Student: The target is the tRNA-binding domain of methionine--tRNA ligase from Chlorobium limicola: DFLKVDLRVATVLGAEKVKKAGKLLKLQLKVGTEARQVLAGIAQFYSPEEMVGKQVVLVANLAERTIRGEISQGMILAVEGADGRLCVVEPVGDEINGQQIQ

The starting nanobody, numbered sequentially along its chain, is: QVQLVESGGGSVQAGGSLRLSCAASGSTSSIIVRGWFRQAPGKEREGVAALFTTSDYTYYANSVKGRFTVSLDNAKNTVYLQMNSLKPEDTALYYCAALALVITPGGRLKQEVYWGQGTQVTVSA

The two are predicted to dock like this:
Amino acid sequence: DFLKVDLRVATVLGAEKVKKAGKLLKLQLKVGTEARQVLAGIAQFYSPEEMVGKQVVLVANLAERTIRGEISQGMILAVEGADGRLCVVEPVGDEINGQQIQ
Amino acid sequence: QVQLVESGGGSVQAGGSLRLSCAASGSTSSIIVRGWFRQAPGKEREGVAALFTTSDYTYYANSVKGRFTVSLDNAKNTVYLQMNSLKPEDTALYYCAALALVITPGGRLKQEVYWGQGTQVTVSA
Repeated sequence: DFLKVDLRVATVLGAEKVKKAGKLLKLQLKVGTEARQVLAGIAQFYSPEEMVGKQVVLVANLAERTIRGEISQGMILAVEGADGRLCVVEPVGDEINGQQIQ
Repeated sequence: QVQLVESGGGSVQAGGSLRLSCAASGSTSSIIVRGWFRQAPGKEREGVAALFTTSDYTYYANSVKGRFTVSLDNAKNTVYLQMNSLKPEDTALYYCAALALVITPGGRLKQEVYWGQGTQVTVSA
């Protein structure tokens, strides 16, 4: 059951750096008609500006966590690229916001 | 394709420790979750522990919290399960599992689950 994660396409509505946590971005995501806040350790590779508008993959069935005083309601997926940097997984094809990845 | 090979199982007395290893090979860059399941005779398979590749998020079954630790060595592409304070109830066949995110020929994302062959852990009273 924990390996059957609920993966959803989400759209980044807003992003900002987290004070005193230089590796974290705080993301406001739209998932279908819901909104979620998620913290992601991608600030070394992505600016807030380049994240806004992206479609990302959200792990939607994780318990809330508090990280550095901020609530995180899931996580977005990233992989390590060939050059060693993190690359956010971005849906392609006919996926749309809120869709579950089967 | 991902291949998973477990090792480290065996017999141990209650209170003892074992460390299981799971080496991954093949197209491992697509793996997003690695974890351990177990199945005792006559019981349903249950999740034991897991970690996400690019975060410090971990999961543990309530029955093993505080006793088991999952960790990842990226350089060796190997996930470990350190099992301490073992109990007879931990006796089971332990499987390594990996969840990968792959692209289908139609361009859609799909989840793929890969399993190892299992390694037996036996804890005697």

Tutor: Every structure and outcome here is a computed prediction, not a measurement.

Student: Should the first trial's change, Ile32Thr, go into affinity maturation?

Tutor: No; it is predicted to undermine binding severely. The binder's Ile32, in CDR1, rests against the target's Leu77, and with threonine no reliable pose emerges. A smaller, polar side chain probably suits that greasy neighbour poorly.

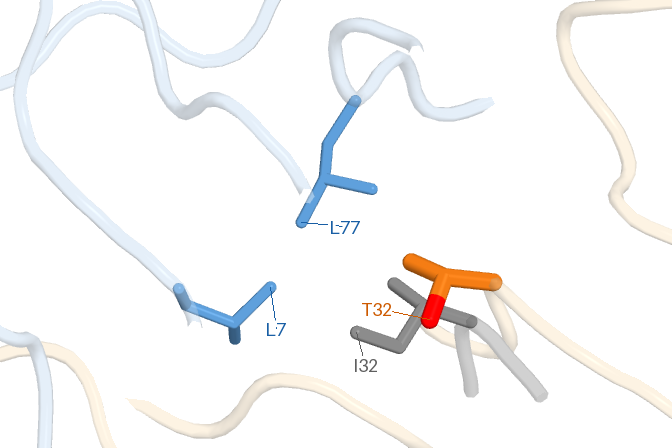
Ile32Thr near Leu7 and Leu77, with the old side chain gray, the new one orange and target residues blue. Each close-up shows one of several predicted models, with close polar atoms joined by dashes; the text counts only contacts that most of the models share.

Student: Is complex formation favoured or disfavoured by Ser29Tyr/Tyr57Val?

Tutor: Neither, in the prediction, so the starting design remains the current lead. Binder position 29 only grazes the target's Val79 either way. In CDR2, Tyr57 lies against the target's Leu62 and Arg65, whereas valine just brushes Arg65 and Met75. The binder's Arg108 also loses its salt bridge to the target's Asp94, so these contacts may be dispensable.

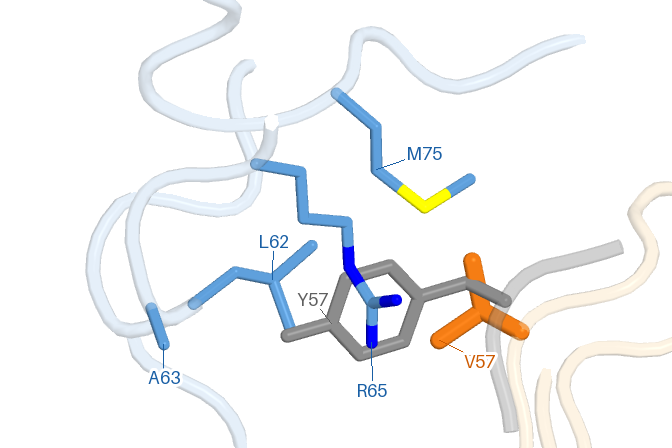
Tyr57Val beside the target's Leu62, Arg65 and Met75.

Student: Does Tyr57Phe/Leu101Trp weaken predicted binding?

Tutor: Yes, greatly, and the model finds no convincing pose. Phenylalanine merely removes a hydroxyl, while tryptophan adds bulk in CDR3, where Leu101 skims the target's Leu7, Leu77, Val89 and Ile101. Crowding is plausible, but this trial cannot separate the two changes.

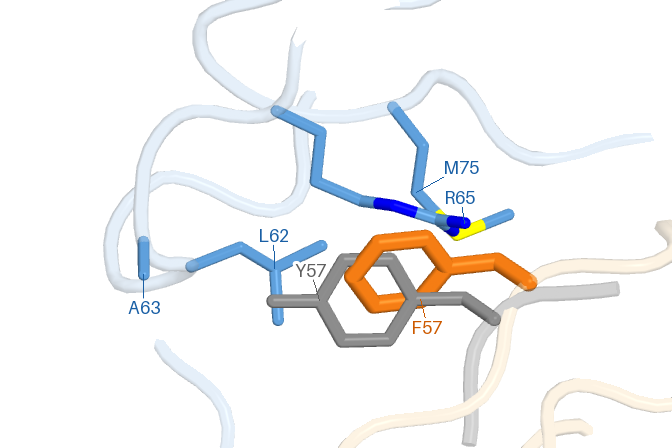
Tyr57Phe with the target's Leu62, Ala63, Arg65 and Met75.

Student: In the model, does Phe52Ile/Ala97Tyr tighten or loosen the complex?

Tutor: It loosens it, leaving the pose uncertain. The binder's Phe52, in CDR2, covers the target's hydrophobic Val59, Leu62 and Met75, while Ala97, in CDR3, has no stable contact. Either losing the ring at 52 or adding one at 97 could be responsible.

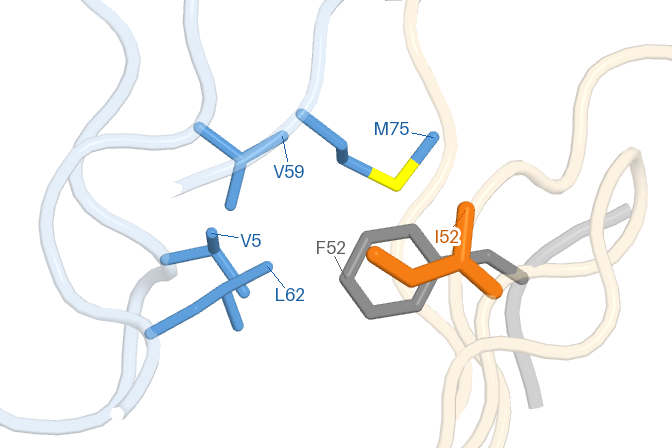
Phe52Ile among the target's Val5, Val59, Leu62 and Met75.

Student: Is Gln111Leu worth including in affinity maturation?

Tutor: No; predicted binding suffers, with no dependable pose. The binder's Gln111, in CDR3, hydrogen-bonds to the backbone of the target's Val5 and Ile101 and leans on Leu7 and Gln102. Leucine's side chain cannot make those bonds, which likely explains the loss.

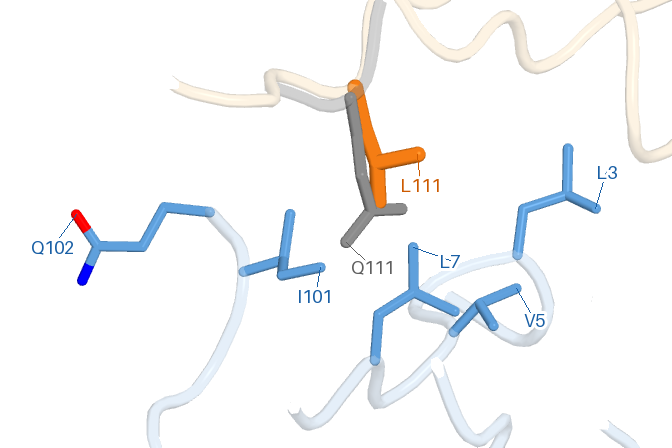
Gln111Leu near the target's Val5, Leu7, Ile101 and Gln102.

Student: Does Leu101Ala favour or disfavour complex formation?

Tutor: It disfavours it in the model, which no longer places the binder with confidence. Leu101 touches the target's hydrophobic residues only lightly, yet it may fill space or support the CDR3 loop in a way alanine cannot.

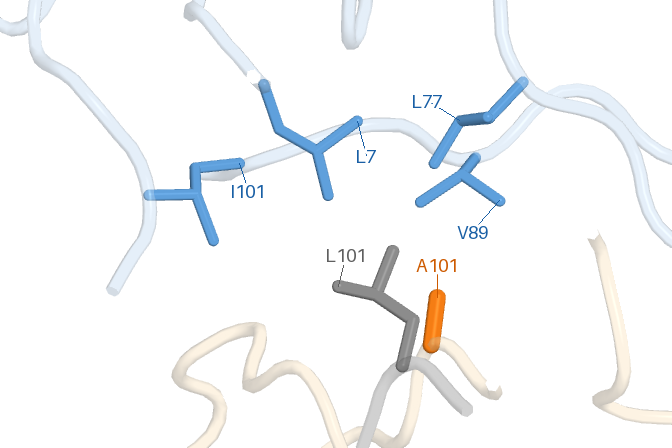
Leu101Ala facing the target's Leu7, Leu77, Val89 and Ile101.

Student: Is Gln111Tyr expected to weaken binding?

Tutor: Yes, and no trustworthy pose results. Tyrosine can donate a hydrogen bond, but its rigid ring probably cannot reproduce glutamine's approach to the target backbone at Val5 and Ile101.

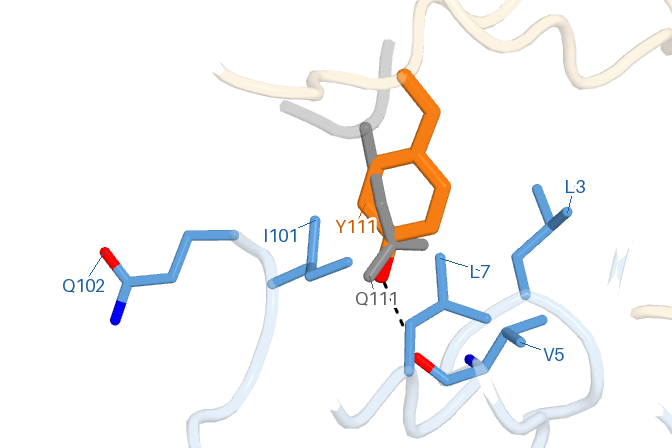
Gln111Tyr alongside the target's Leu3, Val5 and Ile101.

Student: Does Gln111Arg tighten or loosen the modelled complex?

Tutor: It tightens it, and this design becomes the current lead. Arginine keeps glutamine's contacts and adds a hydrogen bond to the backbone of the target's Leu3. Its long, flexible side chain carries several donors, which seems to suit these exposed carbonyls. Elsewhere, the binder's Tyr57 gains contact with the target's Met75, while Arg108 loses its salt bridge to Asp94.

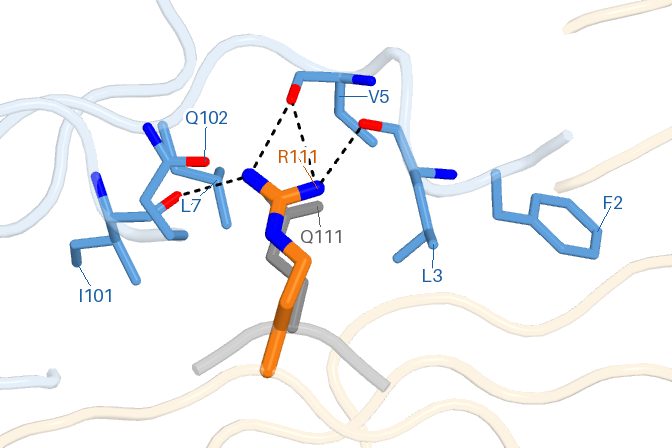
Gln111Arg with the target's Leu3, Val5, Leu7, Ile101 and Gln102.

Student: Should Leu99Tyr go into the maturation round?

Tutor: No; it is predicted to damage binding badly. In the current lead, CDR3's Leu99 only brushes the target's Leu3 and Val5. Tyrosine yields no credible pose, perhaps because there is too little room for its ring.

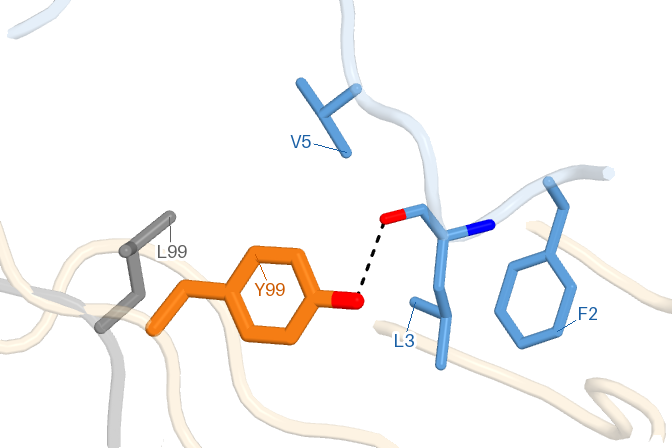
Leu99Tyr next to the target's Phe2, Leu3 and Val5.

Student: Is complex formation helped or hindered by Arg108Asp?

Tutor: Hindered, according to the prediction. In the current lead, CDR3's Arg108 forms a salt bridge with the target's Glu95, whereas aspartate makes no lasting contact. A negative charge is presumably unwelcome beside the acidic Asp94 and Glu95.

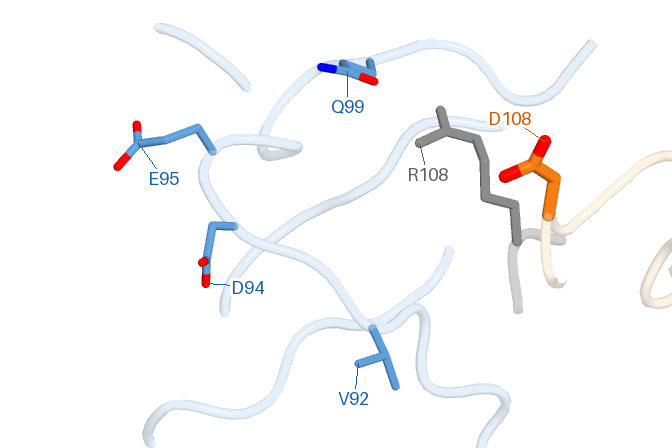
Arg108Asp near the target's Asp94 and Glu95.

Student: Does Gly107Ala weaken binding?

Tutor: No, predicted binding looks unaffected, and the current lead stays. CDR3's Gly107 grazes the target's Val92, and alanine has no consistent contact. The binder's Phe52 and Val113 lose their packing against the target's Val5 and Leu3, respectively, at little apparent cost.

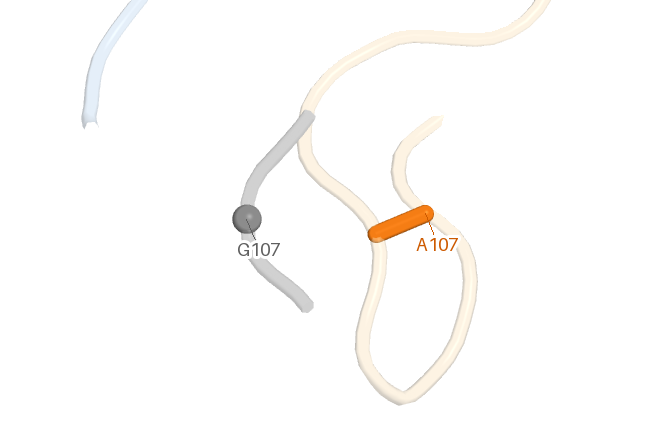
Gly107Ala, with the old binder laid onto the new pose and no target residue close enough to draw.

Student: In the model, does Phe52Tyr tighten or loosen the complex?

Tutor: It loosens it, and the binder's placement becomes unreliable. In the current lead, Phe52 nestles among the target's Val5, Val59, Met75 and Leu77. The added hydroxyl may crowd this nonpolar pocket or be buried without a partner.

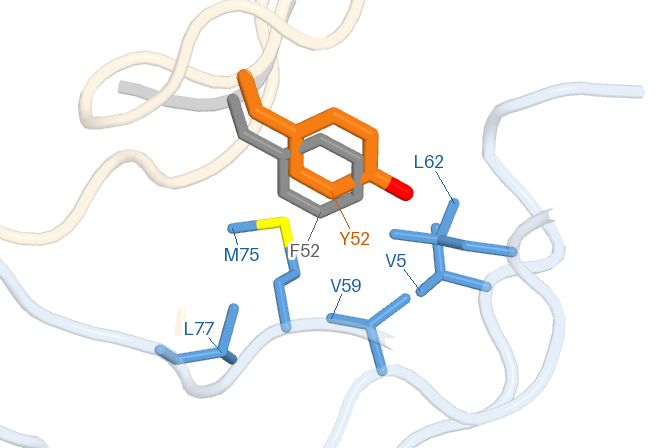
Phe52Tyr amid the target's Val5, Val59, Leu62, Met75 and Leu77.

Student: Does Gly35Ala belong in affinity maturation?

Tutor: It is optional; predicted binding hardly moves, and it is not carried forward. This CDR1 position trades a glancing contact with the target's Phe2 for one with Leu3. The binder's Arg108 regains its Asp94 salt bridge, but Val33 and Phe37 lose their packing against Phe2, so the effects may cancel.

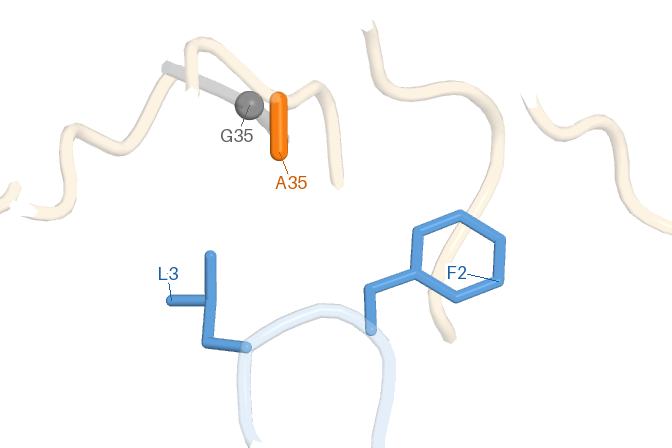
Gly35Ala beside the target's Phe2 and Leu3.

Student: Is complex formation favoured or disfavoured by Thr53Pro/Glu112Gln?

Tutor: Favoured in the model, and both changes enter the current lead. Neither position, 53 in CDR2 or 112 in CDR3, touches the target consistently before or after, and Phe52 loses its contact with the target's Val5. The contacts don't explain the gain. Proline might stiffen the loop, or removing a charge might help, but neither change can be credited alone.

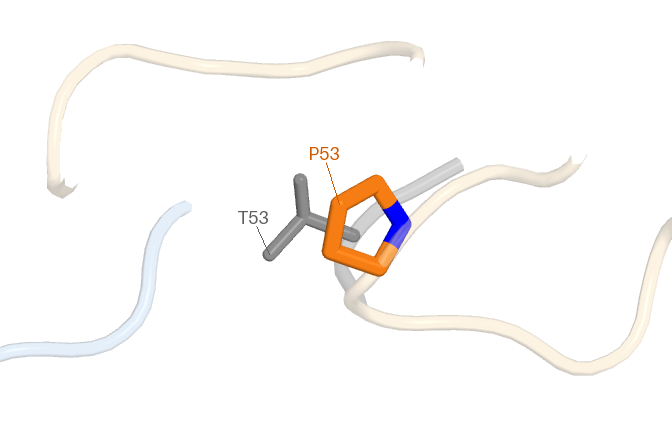
Thr53Pro, with no target residue near enough to draw.

Student: Does Val33Leu weaken predicted binding?

Tutor: No, it strengthens it, and joins the current lead. Both side chains at this CDR1 position sit against the target's Phe2, but the longer leucine may fit the ring more snugly. The binder's Arg108 also gains packing against the target's Glu95.

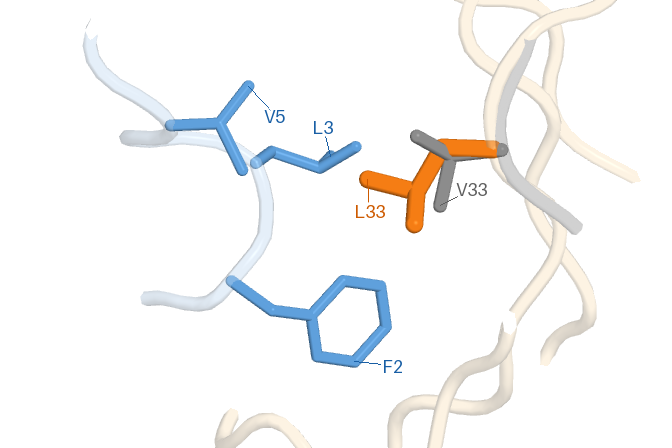
Val33Leu near the target's Phe2, Leu3 and Val5.

Student: Does the reversion Arg111Gln tighten or loosen the modelled complex?

Tutor: It loosens it. Glutamine keeps the hydrogen bonds to the target's Val5 and Ile101, the packing against Leu7 and Gln102, and a backbone-to-backbone bond with Gln102. It loses the bond to Leu3, which supports the idea that arginine's extra reach matters.

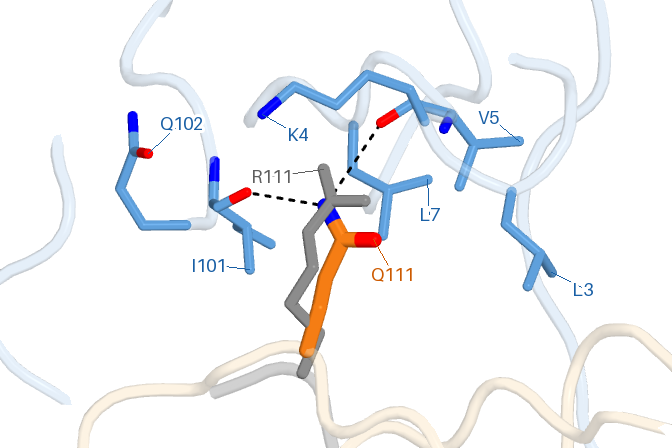
Arg111Gln with the target's Leu3, Val5, Ile101 and Gln102.

Student: Should Leu33Tyr go into affinity maturation?

Tutor: No; it is predicted to undermine binding heavily. Tyrosine keeps the contact with the target's Phe2 and adds Val5, while the binder's Leu99 reaches Phe2 and Asn74 hydrogen-bonds to the target's Glu80. However, the binder's Phe37 and Trp115 lose contact with Leu3, and Tyr59 with Phe2. The larger ring seems to disturb the surrounding fit.

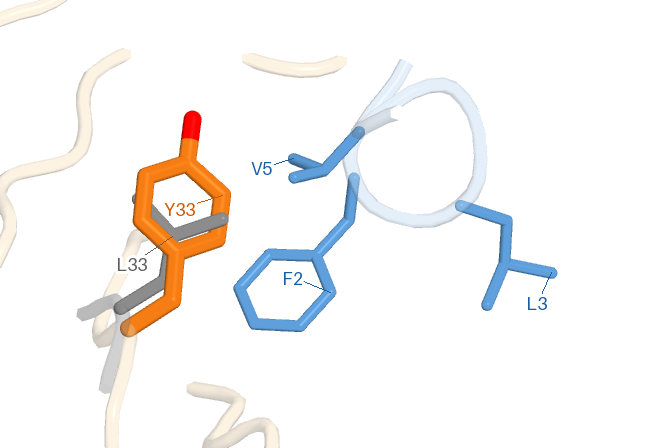
Leu33Tyr against the target's Phe2, Leu3 and Val5.

Student: Is complex formation favoured or disfavoured by Leu101Trp alone?

Tutor: Strongly disfavoured in the prediction, with no reliable pose. Tryptophan is probably too large for the space that leucine occupies by the target's Leu7, Leu77, Val89 and Ile101. It could therefore account for the earlier Tyr57Phe/Leu101Trp result, although Tyr57Phe remains untested alone.

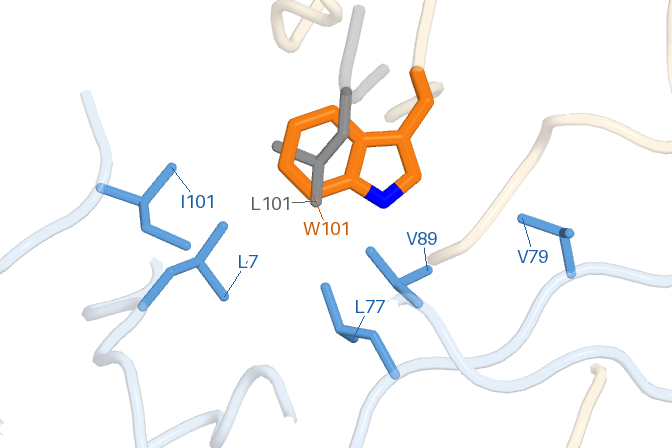
Leu101Trp facing the target's Leu7, Leu77, Val79, Val89 and Ile101.

Student: Which design comes out best overall?

Tutor: The one carrying Val33Leu/Thr53Pro/Gln111Arg/Glu112Gln. Its predicted binding is far better than the starting design's, though the modelled interface is only moderately confident. Its sequence is: QVQLVESGGGSVQAGGSLRLSCAASGSTSSIILRGWFRQAPGKEREGVAALFPTSDYTYYANSVKGRFTVSLDNAKNTVYLQMNSLKPEDTALYYCAALALVITPGGRLKRQVYWGQGTQVTVSA

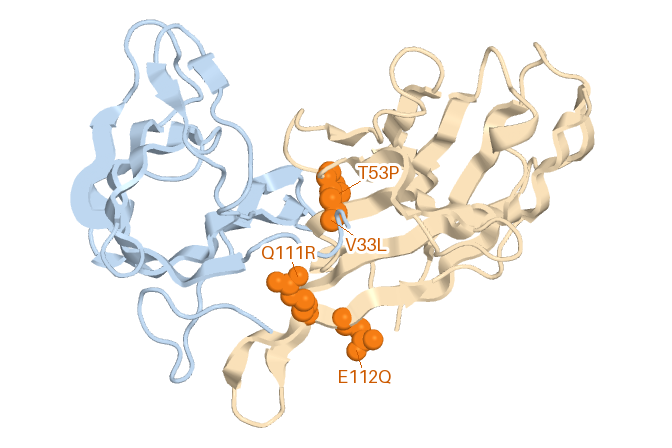
The final complex, with the target pale blue, the binder pale orange and side chains that differ from the start as orange spheres.

Student: What does this target want from a binder?

Tutor: The predictions favour well-fitted hydrophobic side chains: Ile32 against the target's Leu77, Leu33 against Phe2, Phe52 against Val59, Leu62 and Met75, and leucines at 99 and 101. The binder's Phe37, Tyr59, Val113 and Trp115 also cover the target's Phe2 and Leu3.

For polar contacts, they favour Arg111, a long donor reaching the target backbone at Leu3, Val5 and Ile101, and Arg108 beside the acidic Asp94 and Glu95. The model also has the binder's Thr54 hydrogen-bonded to the target's Ala78 backbone, Asp56 paired with Arg65, and Leu109 against Pro91 and Ile101, though no trial changes them. Pro53 and Gln112 are favoured as a pair.

The predictions argue against bulky aromatics at binder positions 33, 99 and 101, alanine at 101, threonine at 32, a hydroxyl on the ring at 52, a negative charge at 108, and leucine or tyrosine at 111.